# Design review: a minibinder against a Burkholderiaceae Sel1 repeat family protein

The binder covers a largely helical surface of its target, a Sel1 repeat family protein from Burkholderiaceae. Alanines, leucines and methionines lie there among charged and polar side chains. The 91-residue binder meets them mainly through helices 1 and 5. Every structure and every effect on binding described here is computed, not measured.

Target sequence: MNRTETRVLVKRVAQCRDPQAALSLYEHSIAAGHKRIALLRYMDARDLSVPMTQRHHAYACAVANALSDREMEAVARQALKRSRDRQAPPGNANGP

Starting binder: MEDAEEKLIRAAMKALKKFRGNDNYSKEELKEIFKELFEEAGIDSDTADEFADDFLDFDEDHGKDSPRLDILYLIVMAFEKSLEEEKAKKQ

Computed backbone of the complex, before any changes:
């Protein structure tokens, strides 16, 4: 998967809440060996009710168990920020 | 709400420190941690108890997820539930 394909999928998740795009992004992260972004993509896919296989669960669990508490805090803070951004009213394009 | 987010993060980090591996934890122990996270988000104790039970029912199908991963889910879920509760009160 190239950068252009990744950007399209990120937009589909952000704008359309597309479960297949969320799954594709997570599977790309598994193949690439991603850590923190992989956890965020796993959470997105599960939030969109993507059916998860044992391989999907195993990877996410391994990452969560391997990351330090400080790294997990960073993931948690980023997850809350992403949730806040989804809840924000439209029109934040030209913030101060 | 800014205080609620920081309280959630602090509670989540405390919970993460309790889990030092994939040891068998009782459902009762997990429920109490999950309930505490909902309460730190400002959700009343009775509602937090129900939300923790609901999450445990969901988690039974994914009983292989580590507690550390479950805590990440719960932080976001508790935050979004607190926003729903706050919105309802402004009606």
């Amino acid at each position: 998967m190239n950068r252009t394909e990744t950007r399209v999928l990120v937009k589909r998740v952000a704008q359309c809440r597309d479960p297949q795009a969320a799954l594709s992004l997570y599977e790309h992260s598994i193949a690439a060996g991603h850590k923190r972004i992989a956890l965020l993509r796993y959470m997105d896919a599960r939030d969109l009710s993507v059916p998860m296989t044992q391989r999907h669960h195993a990877y996410a669990c391994a990452v969560a168990n391997a990351l330090s508490d400080r790294e997990m805090e960073a993931v948690a803070r980023q997850a809350l920020k992403r949730s806040r951004d989804r809840q924000a009213p439209p029109g934040n394009a030209n913030g101060p | 709400m800014e205080d609620a987010e920081e309280k959630l993060i602090r509670a989540a980090m405390k919970a993460l420190k309790k889990f030092r591996g994939n040891d068998n934890y009782s459902k009762e122990e997990l429920k109490e941690i999950f309930k505490e996270l909902f309460e730190e988000a400002g959700i009343d104790s009775d509602t937090a108890d129900e939300f923790a039970d609901d999450f445990l029912d969901f988690d039974e199908d994914h009983g292989k997820d580590s507690p550390r991963l479950d805590i990440l889910y719960l932080i976001v879920m508790a935050f979004e539930k607190s926003l729903e509760e706050e919105k309802a009160k402004k009606q």

Each mutant is made from the parent, meaning the best design so far. Residues belong to the binder unless identified as the target's.

## The central contacts of helices 1 and 5

Combining M1→N, A12→F and Y73→V is predicted to enhance affinity over the starting design. On helix 1, A12 has no lasting contact, whereas F12 reaches target M72 and A76; N1 only grazes target R84. On helix 5, V73 stays against target R46 but gives up the tyrosine's hydrogen bond to it and its packing with target Y42 and M43. The added nonpolar contact at F12 is a plausible source of the gain, though no mutation is isolated. This mutant becomes the parent.

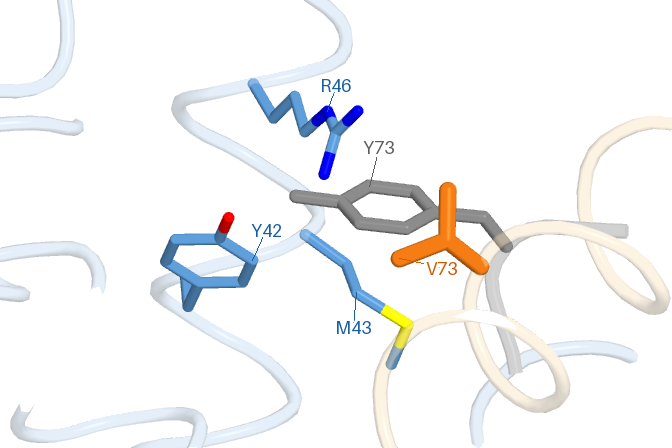
Y73→V beside target Y42, M43 and R46, with the old side chain in gray, the new in orange and target residues in blue. Here and below, any dashes link polar atoms that lie close in one sampled model; the text counts only contacts that most of the models share.

Predicted affinity following V76→L and E84→P decreases relative to the parent. V76 sits lightly on the target, while leucine presses against target M43, D47 and L80. P84 loses a faint contact with target Q87, and nearby E80 loses its hydrogen bond to target S83. Leucine may crowd the interface, or proline, which lacks a backbone NH, may distort helix 5.

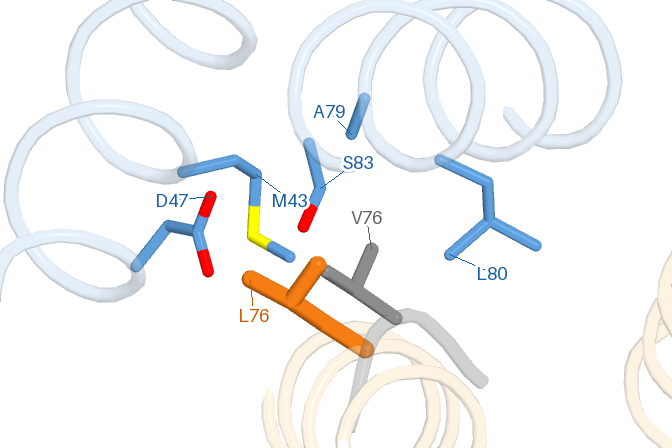
V76→L among target M43, D47, A79, L80 and S83.

The I9→N, M13→Y mutant is predicted to bind less avidly than the parent. I9 spans target E73, A76, R77 and L80, of which asparagine keeps only R77. Y13 retains target E73 but loses the methionine's contact with target D69. A polar amide probably substitutes poorly for isoleucine against this partly nonpolar patch.

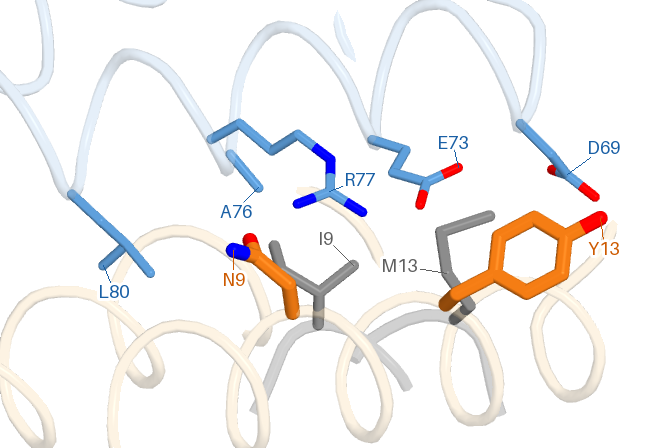
I9→N and M13→Y facing target D69, E73, A76, R77 and L80.

With L16→F and L72→D, modelled recognition of the target is far poorer. L72 nests among target L39, M43, M72, V75 and A76. Aspartate leaves that cluster for target C61, and the whole binder shifts. F16 keeps target M72 and adds target A64 in the new pose. The cost of burying a carboxylate in a hydrophobic pocket is the likeliest explanation, although F16 may contribute.

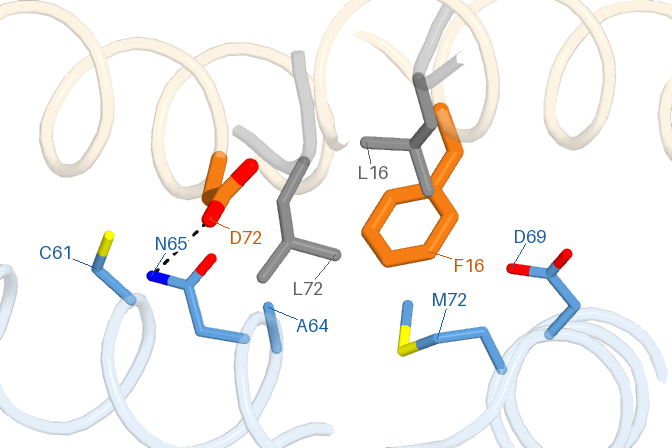
L72→D and L16→F near target C61, A64, N65, D69 and M72, with the old binder laid onto the new pose.

Following F12→L, L69→Q and V73→I, the binder is expected to bind much more weakly. L12 only brushes target M72 and A76, which the ring covered. On helix 5, L69 lies against target Y42, A60, C61 and A64; glutamine loses the last of these but hydrogen-bonds to target Y42 and the backbone of target C61. I73 regains target Y42 and M43. These additions apparently cannot repay the thinner packing at 12 and the burial of an amide at 69.

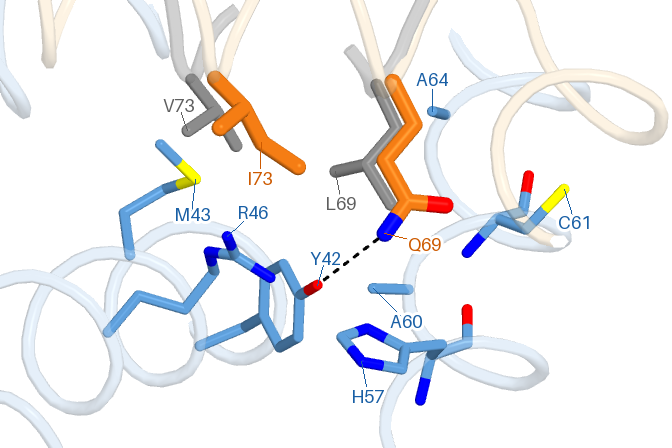
L69→Q and V73→I with target Y42, M43, R46, A60, C61 and A64.

## The rim, from target N65 to S83

H62→F with E80→N is predicted to preserve the parent's affinity. Neither residue at 62, on helix 4, makes steady contact. N80 replaces a like-charge approach to target D47 with a hydrogen bond and still bonds to target S83, but forfeits the salt bridge to target R86. The effects may cancel, and the parent is kept.

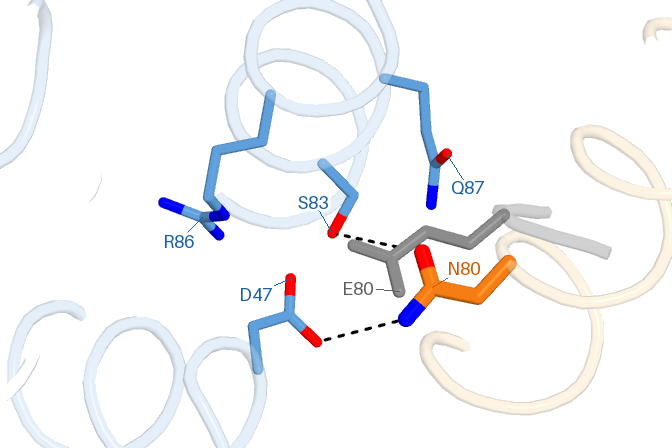
E80→N beside target D47, S83, R86 and Q87.

Computed affinity following H62→F, S66→A and I75→T is maintained. Loop residue A66 still rests on target C61 but lacks the hydroxyl that bonded to target N65. T75, like the isoleucine, merely skims target L80. F62 grazes target R46, which gains a salt-bridge partner in D59, perhaps offsetting the lost hydrogen bond. The parent is unchanged.

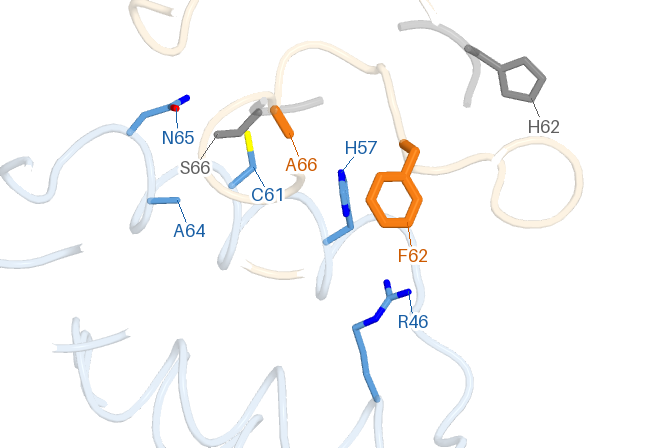
S66→A and H62→F near target R46, H57, C61 and N65.

The L16→I, F58→I, F79→N mutant is expected to bind about as well as the parent. I16 loosens from target M72, and I58, on helix 3, leaves target R46. N79 keeps target L80 but loses the ring's contacts with target S83 and R84. These contacts seem to contribute little here, and the mutations are not carried forward.

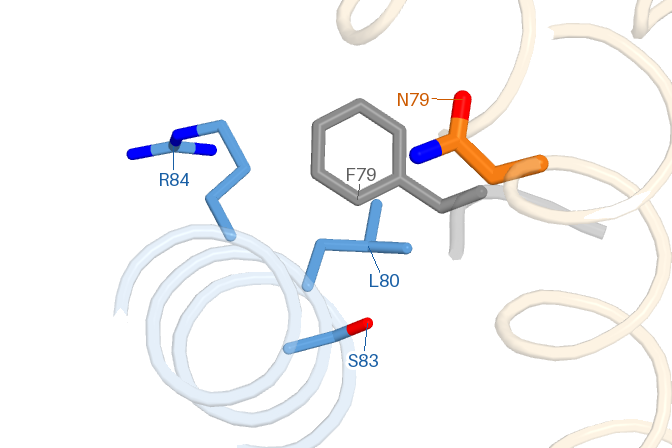
F79→N facing target L80, S83 and R84.

With G63→P and I75→T, predicted recognition is intact. Position 63, on helix 4, has no stable contact as glycine or proline, and T75 again skims target L80. So lightly engaged a position plausibly accepts threonine, a polar but similarly branched side chain. The parent stays.

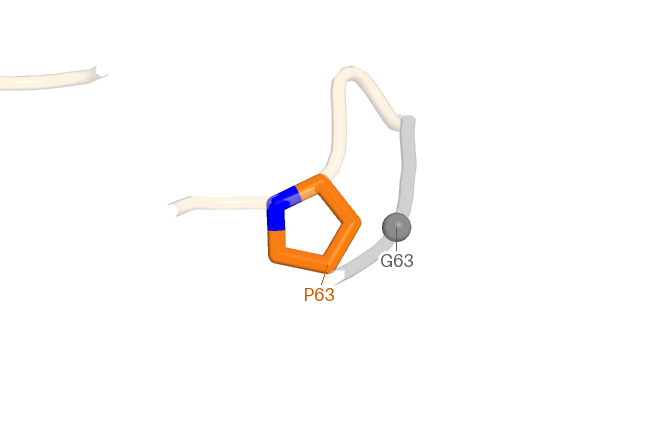
G63→P, with no target residue close enough to be drawn.

## Around target L80 and R84

Following E5→I and G21→L, both on helix 1, the binder is predicted to bind more strongly. I5 trades the glutamate's salt bridge with target R84 for packing across target L80, K81 and R84, and L8 also settles onto target L80. L21 has no steady contact, where glycine grazed target N65. Lysine and arginine have long hydrocarbon stems, which probably suit isoleucine despite their charged tips. This mutant becomes the parent.

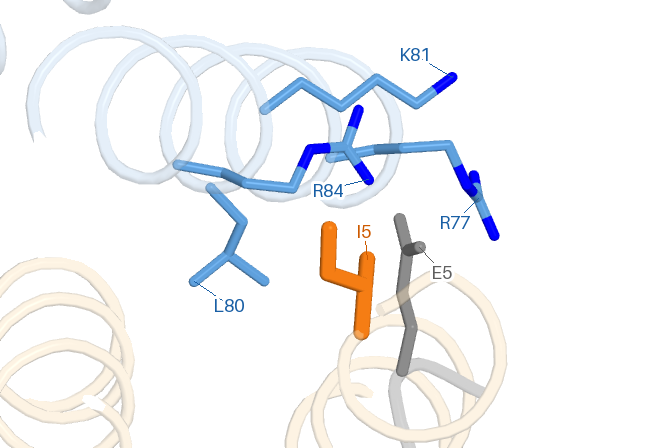
E5→I beside target R77, L80, K81 and R84.

Compared with this new parent, I9→A, F79→Y and E80→N are predicted to reduce affinity. A9 keeps target R77 but no longer reaches target E73, A76 or L80. Y79 packs as phenylalanine does, and N80 hydrogen-bonds to target D47, S83 and Q87. Position 9 is the main suspect, since asparagine there loses the same contacts.

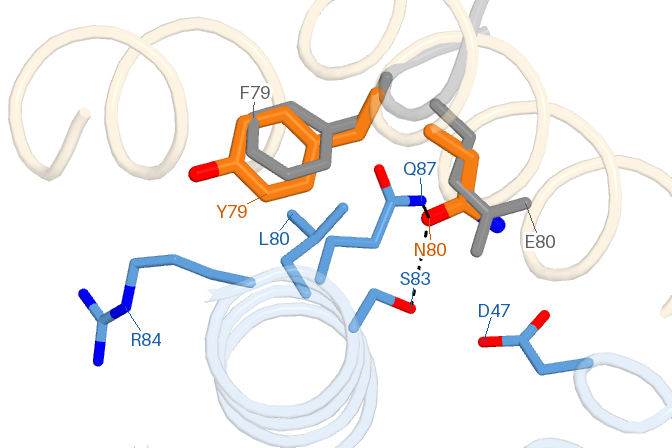
E80→N and F79→Y with target D47, L80, S83, R84 and Q87.

Modelled affinity following I5→E, F79→Y and E80→N decreases. Glutamate restores the salt bridge to target R84 but gives up packing on target K81 and R84, and L8 leaves target L80. Hydrogen bonds from Y79 to target R84 and from N80 to target D47 apparently do not compensate.

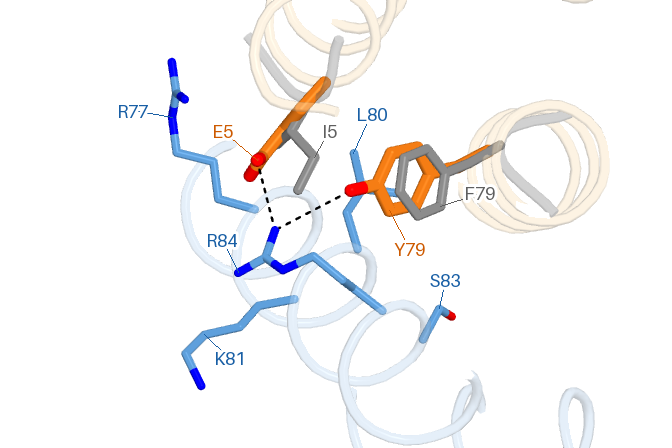
F79→Y and I5→E around target L80, K81, S83 and R84.

## The binder's loops and the flanks of the interface

The D23→A, S66→A, I75→T mutant is predicted to bind less avidly than the parent. Loop position 23 makes no steady contact either way. A66 again loses the bond to target N65, and T75 stays on target L80 while L8 slips off it. The earlier parent tolerates S66→A and I75→T alongside H62→F, so D23→A or the changed background may matter; the contacts do not settle it.

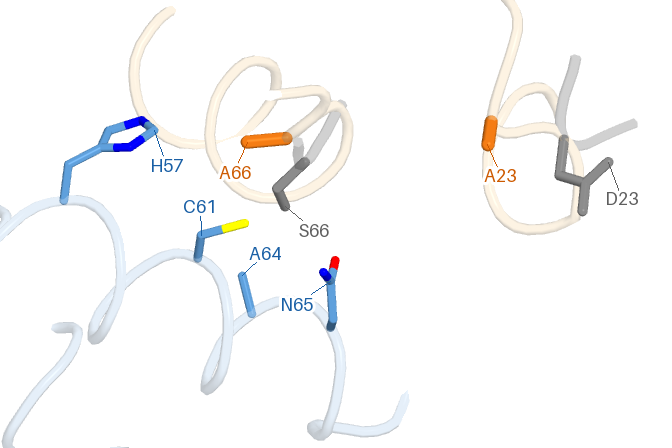
S66→A and D23→A with target H57, C61, A64 and N65.

With I5→E and H62→F, computed recognition is poorer. E5 offers only a salt bridge to target R84 in place of the isoleucine's packing, and F62 loses a faint touch on target H57. Because H62→F appears in earlier neutral mutants, this is the clearest sign that isoleucine at 5 matters.

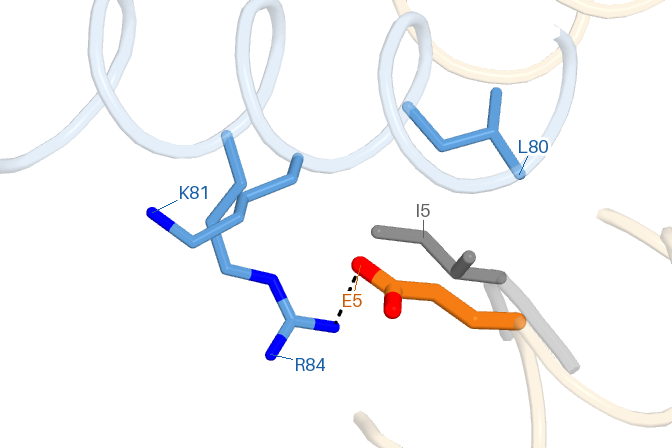
I5→E facing target L80, K81 and R84.

Following I9→A and F58→A, the binder is expected to bind more weakly. A9 again retains only target R77. F58 hardly reaches target R46 in this parent, so removing its ring probably costs less than shortening I9.

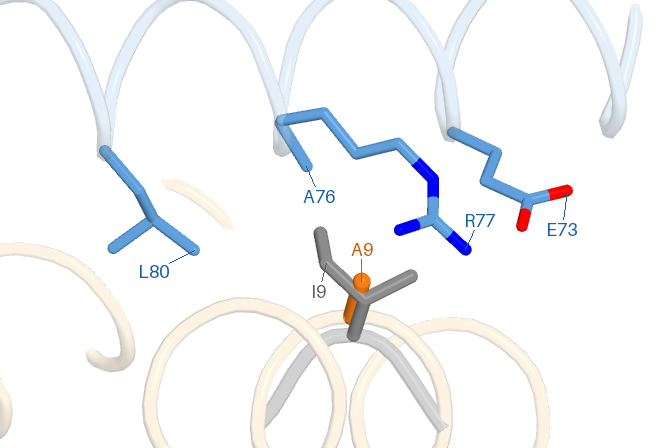
I9→A beside target E73, A76, R77 and L80.

Together, I5→E, F58→A and E80→N are predicted to reduce affinity. E5 once more exchanges packing for the salt bridge to target R84, and L8 loses target L80. A58 has no steady contact, while N80 bonds to target D47 and S83. The result fits the other returns to glutamate at 5.

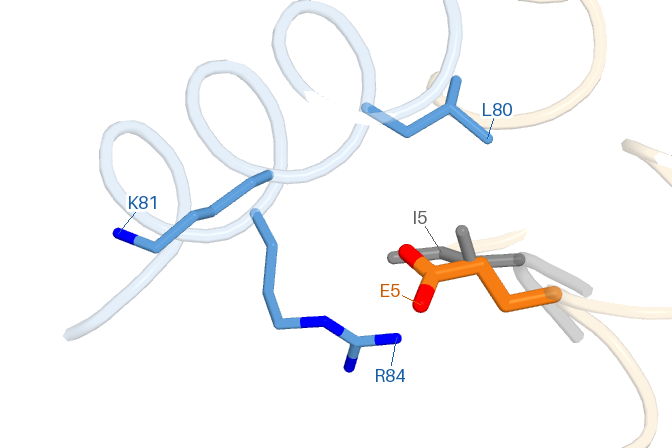
I5→E against target L80, K81 and R84.

Predicted affinity following L8→K and E80→R decreases from the parent's. K8 only brushes target L80, where leucine packed. R80 forms a salt bridge with target D47 but loses the hydrogen bond to target S83, and L72 loses target V75. Matching the charge seems insufficient to cover these losses, though the two mutations cannot be separated.

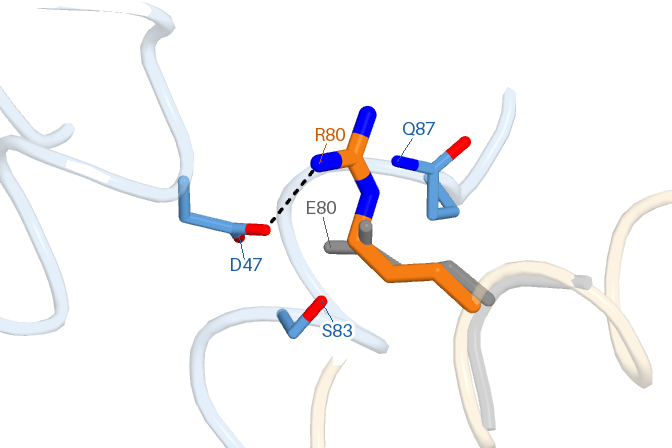
E80→R near target D47, S83 and Q87.

## The whole interface

The best design carries M1→N, E5→I, A12→F, G21→L and Y73→V. It is predicted to bind far better than the starting design, and its interface is modelled with confidence.

Final binder: NEDAIEKLIRAFMKALKKFRLNDNYSKEELKEIFKELFEEAGIDSDTADEFADDFLDFDEDHGKDSPRLDILVLIVMAFEKSLEEEKAKKQ

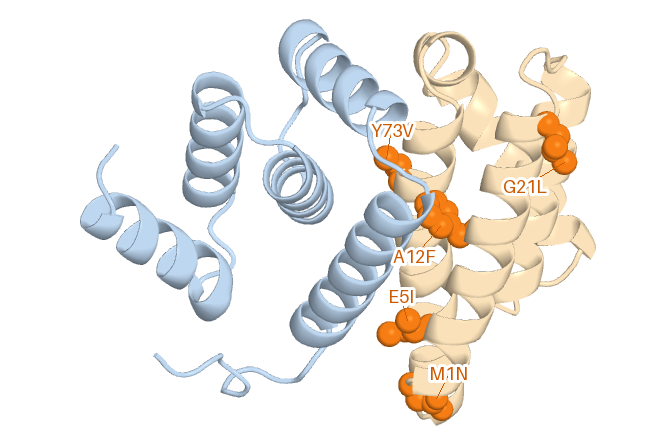
The final complex, with the target pale blue, the binder pale orange and side chains that differ from the start as orange spheres.

The predictions favor a continuous hydrophobic face across helices 1 and 5. On helix 5, L72 fills the pocket around target M43, M72 and V75, and L69 covers target Y42, A60 and C61, with compact valines at 73 and 76. On helix 1, they favor isoleucine at 5 and 9, an aromatic ring at 12 and leucine at 8, together following the target helix from M72 to R84.

Polar contacts border this face. S66 bonds to target N65, and R68, never mutated, pairs with target D69. Positions 16, 58, 62, 63, 75, 79 and 80 accept substitutions in at least one background.

Although the evidence comes from combined mutations, the predictions argue against charge at 72, polar residues at 9 or 69, smaller side chains at 9 or 12, and extra bulk at 76 paired with proline at 84. Across these mutants, they repeatedly favor keeping nonpolar packing over trading it for a salt bridge or hydrogen bond.